# Side-chain choices for a minibinder against a MEMO1 family protein

A surface made mostly of loops, where histidines and arginines lie among aromatic and small side chains, poses a mixed chemical problem: a binder must cover nonpolar patches while compensating the polar groups it takes out of water. Such a site on the MEMO1 family protein AKJ51_02900, from candidate division MSBL1, was the target for a 64-residue minibinder.

Target sequence: MQGWRNPTVADRFYAGNESDLRSQIEKCFTHAHGPGRVPEVKEGPRELIGLVSPHAGYPYSGPVAAHGFSKLAEDGKPESVVLIGPNHSATGSDVALDSSDGWKTPLGRVPIDVDLRDEILANVEIADLDSSAHSREHSLEVQLPFAQYLFGDDFQIVPICMRRQDLTVCKALGKGIGETISRDVLIVASTDLTHYEPQKDAEEKDKEVIEKMEALDGEGLVNLVTERNFSVCGYGPVSSTIFAARSLVVERGELFKYATSGDIAGPSARGVVGYCSYGFFR

Starting binder: MNLYERAVAVFEERGDSPFFSKGLAAGALQYSAVEFFGEDEDDPAFADRLNELVDEYIDFVSGV

In silico complex, binder last:
Amino acid sequence: MQGWRNPTVADRFYAGNESDLRSQIEKCFTHAHGPGRVPEVKEGPRELIGLVSPHAGYPYSGPVAAHGFSKLAEDGKPESVVLIGPNHSATGSDVALDSSDGWKTPLGRVPIDVDLRDEILANVEIADLDSSAHSREHSLEVQLPFAQYLFGDDFQIVPICMRRQDLTVCKALGKGIGETISRDVLIVASTDLTHYEPQKDAEEKDKEVIEKMEALDGEGLVNLVTERNFSVCGYGPVSSTIFAARSLVVERGELFKYATSGDIAGPSARGVVGYCSYGFFR
Amino acid sequence: MNLYERAVAVFEERGDSPFFSKGLAAGALQYSAVEFFGEDEDDPAFADRLNELVDEYIDFVSGV
Repeated sequence: MQGWRNPTVADRFYAGNESDLRSQIEKCFTHAHGPGRVPEVKEGPRELIGLVSPHAGYPYSGPVAAHGFSKLAEDGKPESVVLIGPNHSATGSDVALDSSDGWKTPLGRVPIDVDLRDEILANVEIADLDSSAHSREHSLEVQLPFAQYLFGDDFQIVPICMRRQDLTVCKALGKGIGETISRDVLIVASTDLTHYEPQKDAEEKDKEVIEKMEALDGEGLVNLVTERNFSVCGYGPVSSTIFAARSLVVERGELFKYATSGDIAGPSARGVVGYCSYGFFR
Repeated sequence: MNLYERAVAVFEERGDSPFFSKGLAAGALQYSAVEFFGEDEDDPAFADRLNELVDEYIDFVSGV
């Protein structure tokens, strides 16, 4: 047994104590660029297959993330969440499934769904059991307090960190997940979009990225980012989620919110970062 | 070069492959959550600040 993973970016990306963190999340929900209210948690219908969600600090991307988590609240609590994010540390294996007992945050602790994780490992030959890839990775950790705010600790997780995001990996991971999961499982694909370009450039590039999501075009997304040298950090997590959703007979996608750091925190001479919340529905 | 491309170049100079340097650059800029000095690429304070943020991030991911 590997023990419980401690938070590594508390007090950096989000507030490091329970009461301040709950207040911060509520402010993301009520923010002018957020959904405008703290959502009510519903029992179903559990139609949301996948959620694309940003991973900057909560003051910047939290209002956008709140849109996606508000839609999740309306859709009902999943029993497990497969969290897919990019590797920002360069450490660990190329497709790393976490081996800890679960993850701690200031809001509590959430266990790893060991059975689901092991099934995904069995279906995805390129995946490895590797906690080291997760030890200093923020992209999945920052998603967890939003889910805990809505559902307490009453769900499980399968964290997956992608150091390799090429099309071969995305297809293998996406199909392996899609052939494994049930209606009770949500996929969260963690990504920010354009990094530090002028507002209009970010909006135009990010529109092209979102159009690939709307088209359910995982291959086109990978090709767009890599051939045009876009700075989208989690294009692999998103593409993998699109492939998984297609295996699950996805019917539609929906953009819940797009905004930039410029919209939320004000203009910057250094450019903006783009954020979206996007959902894939049965 | 924009700030992200500048950060990628710093990691590339330190011997990381271009593939991993992009992830490191995105992480470093997200982790710092600070405003950088102005847009002038010739300003020595800009280059020094970027290198400081990269060093801080490398220490963080290395567990130092």

All structures and outcomes here came from computation, and none was measured in an experiment. Each variant was built on and compared with the baseline, meaning the best design up to that point. Substitutions were always in the binder, and target residues are identified as such.

## Helices 1 and 2 against the target loops

Phe20 to Val with Lys22 to Leu, both in helix 2, was predicted to reduce affinity greatly. Phe20 had rested against target Ala90 and Arg163, while Lys22 had hydrogen-bonded to target Asn229. The variant could not be placed reliably on the target. Valine has less reach and leucine cannot replace that hydrogen bond, but their effects were not separable.

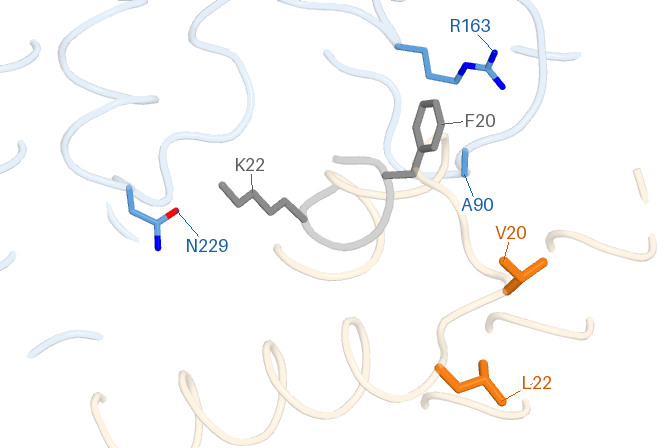
Phe20 to Val and Lys22 to Leu on the earlier pose, with old side chains gray, new ones orange, and target Ala90, Arg163 and Asn229 blue. Here and below, any dashes link polar atoms that lie close in one sampled model; the text goes by what most predictions agree on, which may be fewer bonds.

For Leu29 to Phe, in helix 2, the predicted outcome was a large loss of affinity. Leucine had packed against target Tyr196, and no dependable binding arrangement emerged with phenylalanine. Both are hydrophobic, so size or shape was the likelier difficulty.

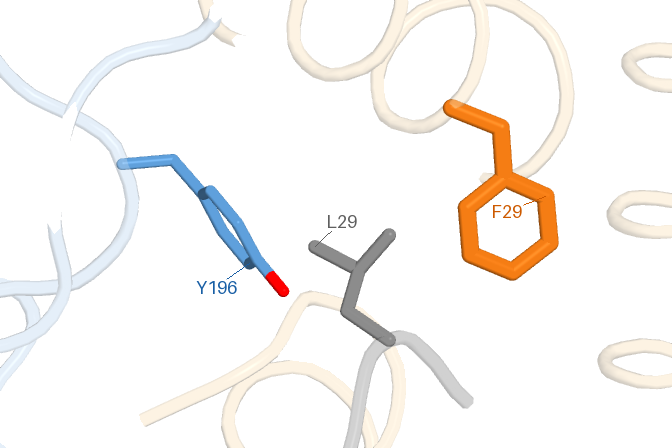
Leu29 to Phe, laid onto the earlier pose beside target Tyr196.

Tyr4 to Ile with Glu35 to Met was computed to be strongly affinity-reducing. Tyr4, in helix 1, had lain against target His195 and Ser231, whereas Glu35, in helix 2, had no consistent partner. Removing the ring was a plausible cause, although the paired substitutions and an uncertain complex left this unresolved.

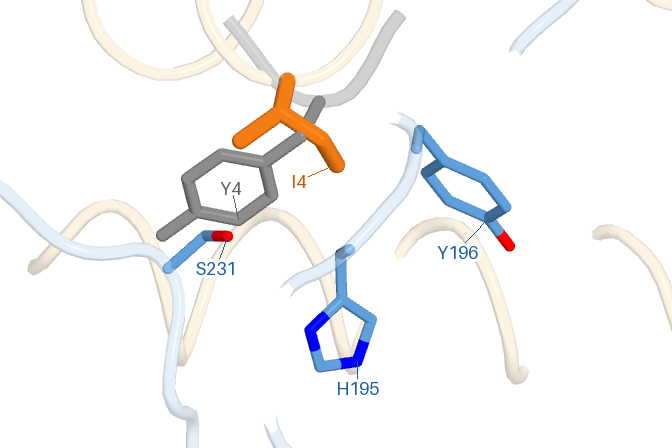
Tyr4 to Ile, with target His195, Tyr196 and Ser231.

The binder carrying Leu29 to Tyr fell far below the baseline in predicted binding. Leucine's contact with target Tyr196 again gave way to an unreliable pose. Adding a hydroxyl apparently made an aromatic ring no easier to accommodate.

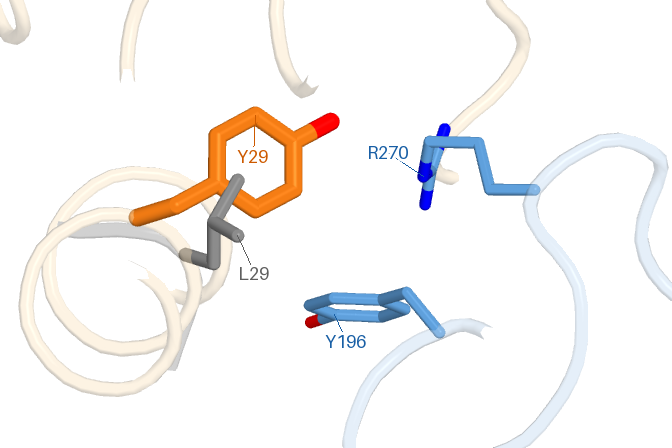
Leu29 to Tyr, with target Tyr196 and Arg270.

Phe20 to Asp looked like an improvement in modelled affinity. Aspartate kept the contact with target Ala90 and replaced packing against target Arg163 with a salt bridge. A complementary charge seemed to serve this arginine better than an aromatic face had. Asp20 entered the baseline.

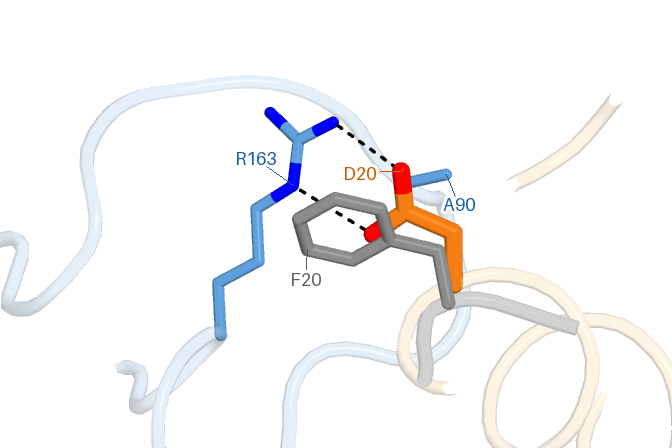
Phe20 to Asp, with target Ala90 and Arg163.

Leu29 to Trp was predicted to reduce affinity sharply relative to that new baseline. Tryptophan still touched target Tyr196. Ala26 gained contact with target His195 and Gln30 bonded to target His88, while Phe60 lost target Thr8. These contacts did not readily explain so large a drop, but the shared result for phenylalanine, tyrosine and tryptophan suggested that position 29 was poorly suited to bulky rings.

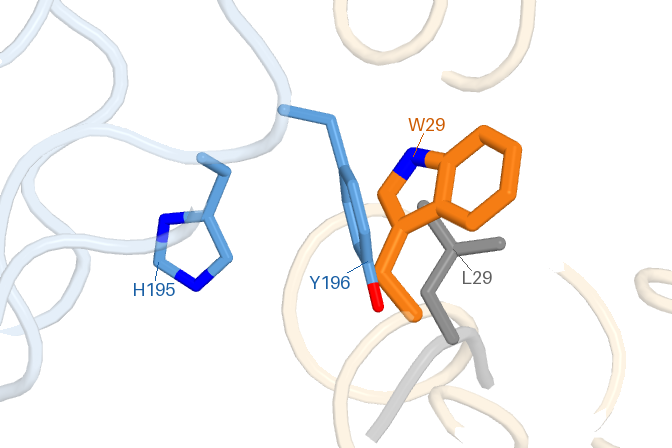
Leu29 to Trp, with target His195 and Tyr196.

## Helix 2 and its neighbours

For Leu24 to Asn with Phe60 to Trp, the prediction was a large loss of affinity. Leu24, in helix 2, had covered target Ser89 and Ala90. Phe60, in helix 3, had packed against target Thr8, Val9 and Arg136, with a backbone hydrogen bond to that arginine. No trustworthy complex was obtained. Added polarity at position 24, added bulk at 60, or both could have been responsible.

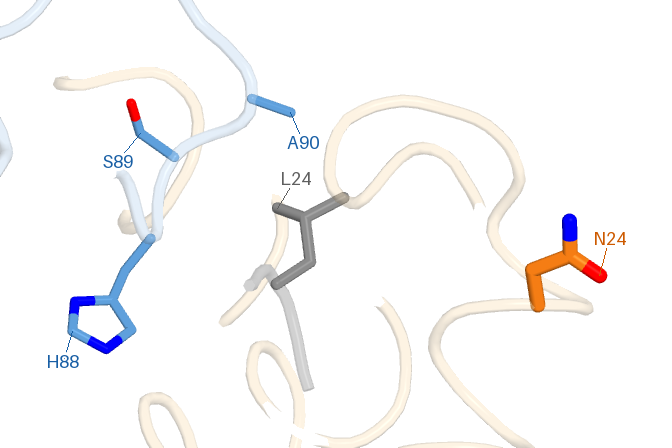
Leu24 to Asn, laid onto the earlier pose with target His88, Ser89 and Ala90.

Phe19 to Asn with Phe36 to Leu, at opposite ends of helix 2, was computed to be affinity-enhancing. Phe19 had only grazed target Tyr235, whereas asparagine hydrogen-bonded to the backbone of target Arg163. Phe36 had no persistent contact in this baseline, whereas leucine met target Tyr196 and Arg270.

Elsewhere, Leu29 gained a backbone hydrogen bond to target Tyr196, Gln30 bonded to target His88, and Ala33 reached target Tyr60. Hydrogen bonds from Lys22 to target Asn229 and from Gln30 to target Asp192 disappeared, as did a salt bridge from Glu56 to target Arg12. Replacing underused rings may have let the helix settle better, though neither substitution could be credited alone. Both were carried forward.

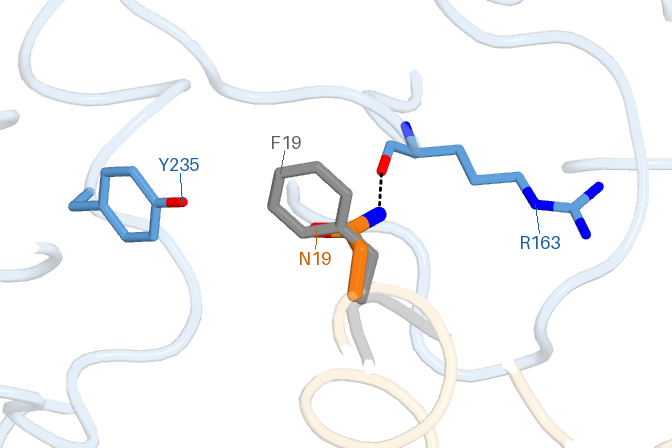
Phe19 to Asn, with target Arg163 and Tyr235.

The variant carrying Glu41 to Ile, in the loop after helix 2, roughly matched the baseline in predicted binding. Isoleucine lay against target Arg270, which glutamate had only brushed. Phe37 gained a backbone hydrogen bond to that arginine but lost contact with target Ser268. The changes may have offset one another, and Glu41 stayed.

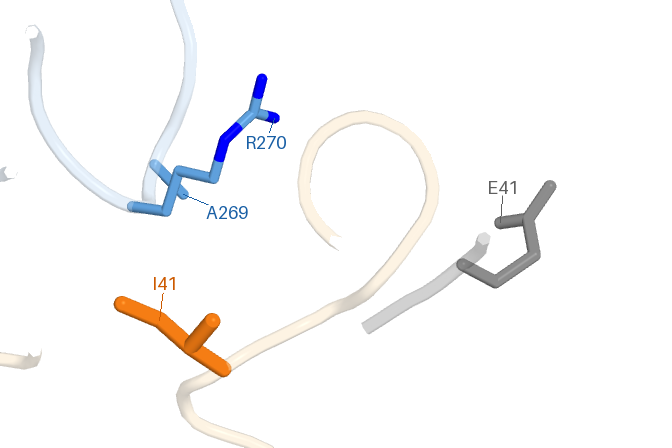
Glu41 to Ile near target Ala269 and Arg270, with the old binder laid onto the new pose.

Gln30 to Glu, in helix 2, looked like a wash in predicted affinity. Both side chains hydrogen-bonded to target His55, His88, His138 and His195. Packing shifted from target Phe13 to target His88 and His195, and Tyr4 lost its contact with the latter. The new carboxylate also sat near target Asp192, where repulsion may have cancelled any benefit. Gln30 was retained.

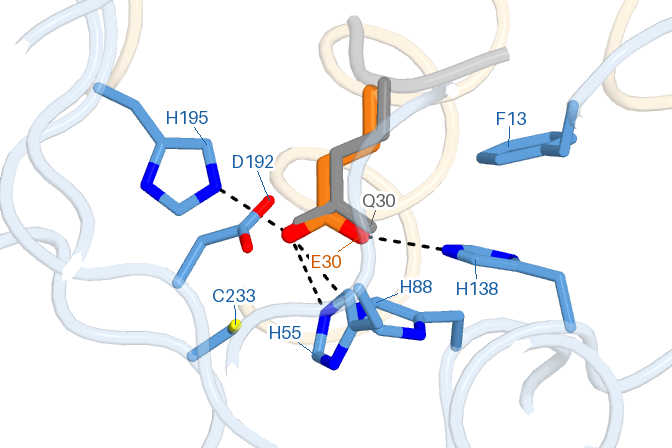
Gln30 to Glu among target Phe13, His55, His88, His138, Asp192, His195 and Cys233.

Phe37 to Glu, in the loop, was predicted to enhance affinity. Phenylalanine had touched target Tyr60, Tyr196, Ser261, Ser268 and Val273. Glutamate kept only Tyr60, adding a hydrogen bond to it. Leu29 lost its backbone bond to target Tyr196, and Gln30 its bond to target His88. A well-placed polar interaction may therefore have been worth more here than broad packing. Glu37 joined the baseline.

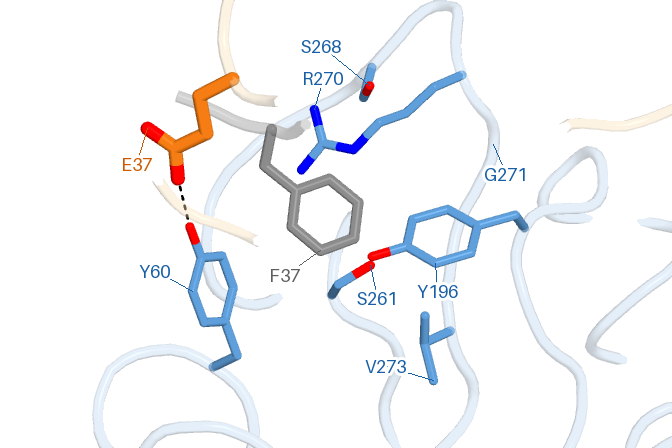
Phe37 to Glu, with target Tyr60, Tyr196, Ser261, Ser268, Arg270, Gly271 and Val273.

## The helix 3 side of the interface

For Val61 to Asp, the predicted outcome was a large loss of affinity. Valine had nestled against target Ser89 and Arg136, but aspartate found no lasting partner, and neighbouring Phe60 lost target Thr8 and Val9. A nearby arginine thus did not guarantee a salt bridge. Valine's nonpolar surface probably helped hold this end of the helix in place.

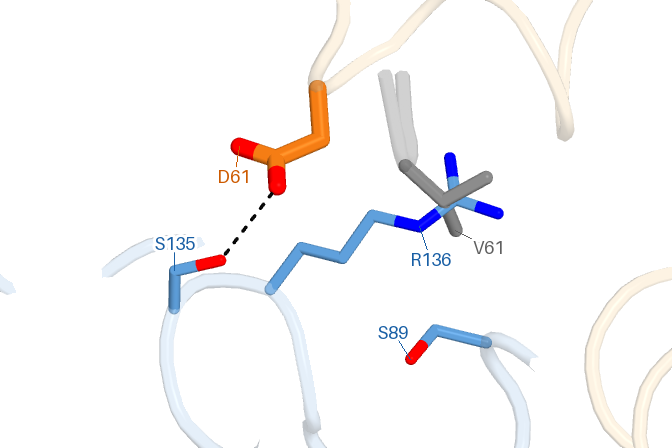
Val61 to Asp, with target Ser89, Ser135 and Arg136.

Phe60 to Leu was computed to be affinity-reducing. The ring had spanned target Thr8, Val9 and Arg136, whereas leucine merely skimmed the arginine. Tyr31 gained contact with target Phe13, and Glu41 lost target Arg270. Hydrophobicity alone seemed insufficient without phenylalanine's reach.

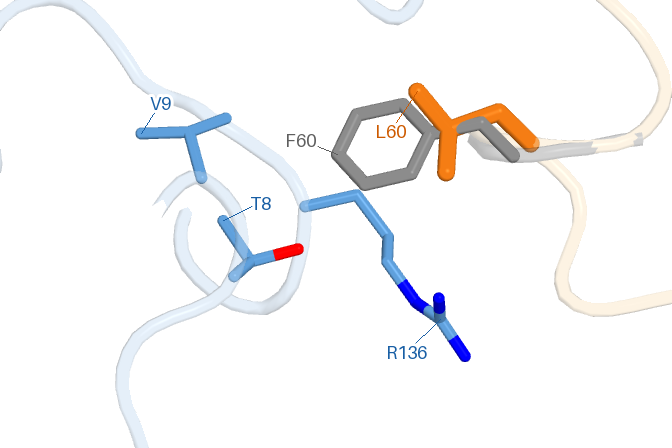
Phe60 to Leu, with target Thr8, Val9 and Arg136.

The binder carrying Tyr31 to Asp and Val61 to Thr greatly underperformed the baseline in modelled binding. In helix 2, Tyr31 had engaged target Arg12 through packing and a backbone hydrogen bond, which aspartate exchanged for a salt bridge. Threonine lost valine's contact with target Ser89 and scarcely reached target Arg136. Phe60 again left target Thr8 and Val9, and Glu41 left target Arg270, although Gln30 regained its bond to target His88. The new polar contacts apparently did not repay the lost packing, but neither substitution was tested alone.

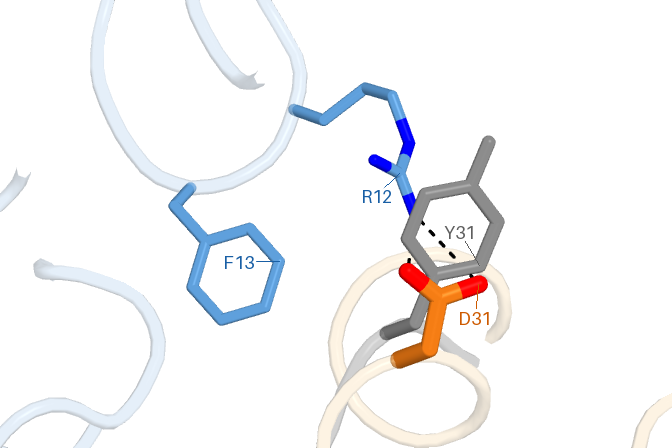
Tyr31 to Asp, with target Arg12 and Phe13.

## Around target His195 to Glu197

Ala26 to Ser with Leu29 to Lys looked like a long step backward in predicted affinity. These helix 2 residues had contacted target His195 and Tyr196, respectively, and the variant had no convincing placement. Burying a hydroxyl or a charge there may have been costly, though the share of each was unknown.

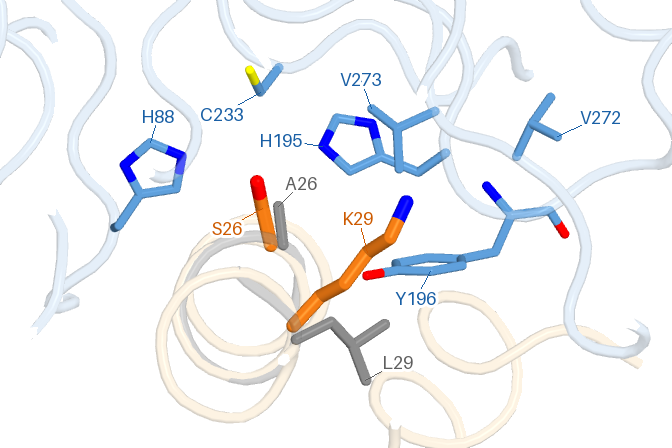
Ala26 to Ser and Leu29 to Lys on the earlier pose, with target His88, His195, Tyr196, Cys233, Val272 and Val273.

Asn2 to Thr, in the loop before helix 1, was predicted to leave affinity about the same. Asparagine had lightly touched target His195, Tyr196 and Glu197, while threonine packed against that glutamate. Gln30 bonded to target His88 and Leu36 met target Tyr196, but Glu41 lost target Arg270. These rearrangements gave no clear advantage, and Asn2 stayed.

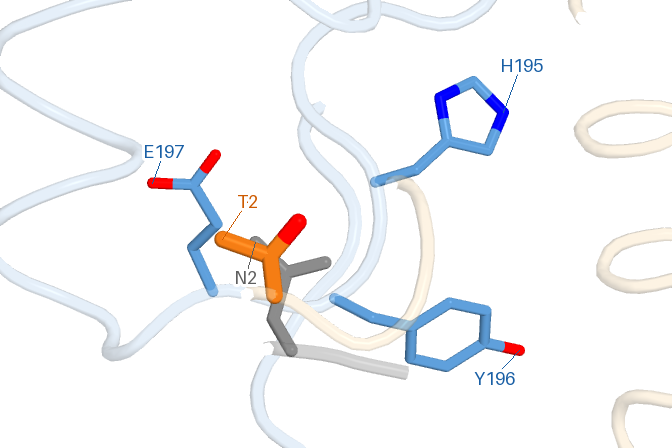
Asn2 to Thr, with target His195, Tyr196 and Glu197.

## The interface as a whole

The best design combined Phe19 to Asn, Phe20 to Asp, Phe36 to Leu and Phe37 to Glu. It had a confidently modelled interface and was predicted to bind far better than the starting binder.

Final binder: MNLYERAVAVFEERGDSPNDSKGLAAGALQYSAVELEGEDEDDPAFADRLNELVDEYIDFVSGV

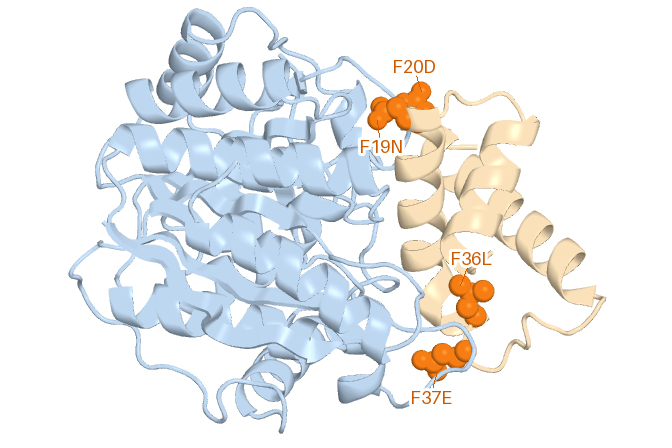
The final complex, with the target pale blue, the binder pale orange, and side chains that differ from the start as orange spheres.

The predictions favored polar side chains where a partner was within reach: Asp20 for target Arg163, and Glu37 for target Tyr60. Asn19 and Leu36 were supported only as a pair. Gln30 ended up hydrogen-bonded to target His138, Asp192 and His195, and glutamate at that position had performed similarly.

For packing, the predictions favored leucine at position 29 against target Tyr196, phenylalanine at 60 across target Thr8, Val9 and Arg136, and valine at 61 beside target Ser89. Tyr4, Lys22, Leu24, Ala26 and Tyr31 also lined the interface, although the case for keeping them rested on paired substitutions. The clearest things to avoid were an aromatic ring at 29, shortening Phe60 to leucine, and aspartate at 61.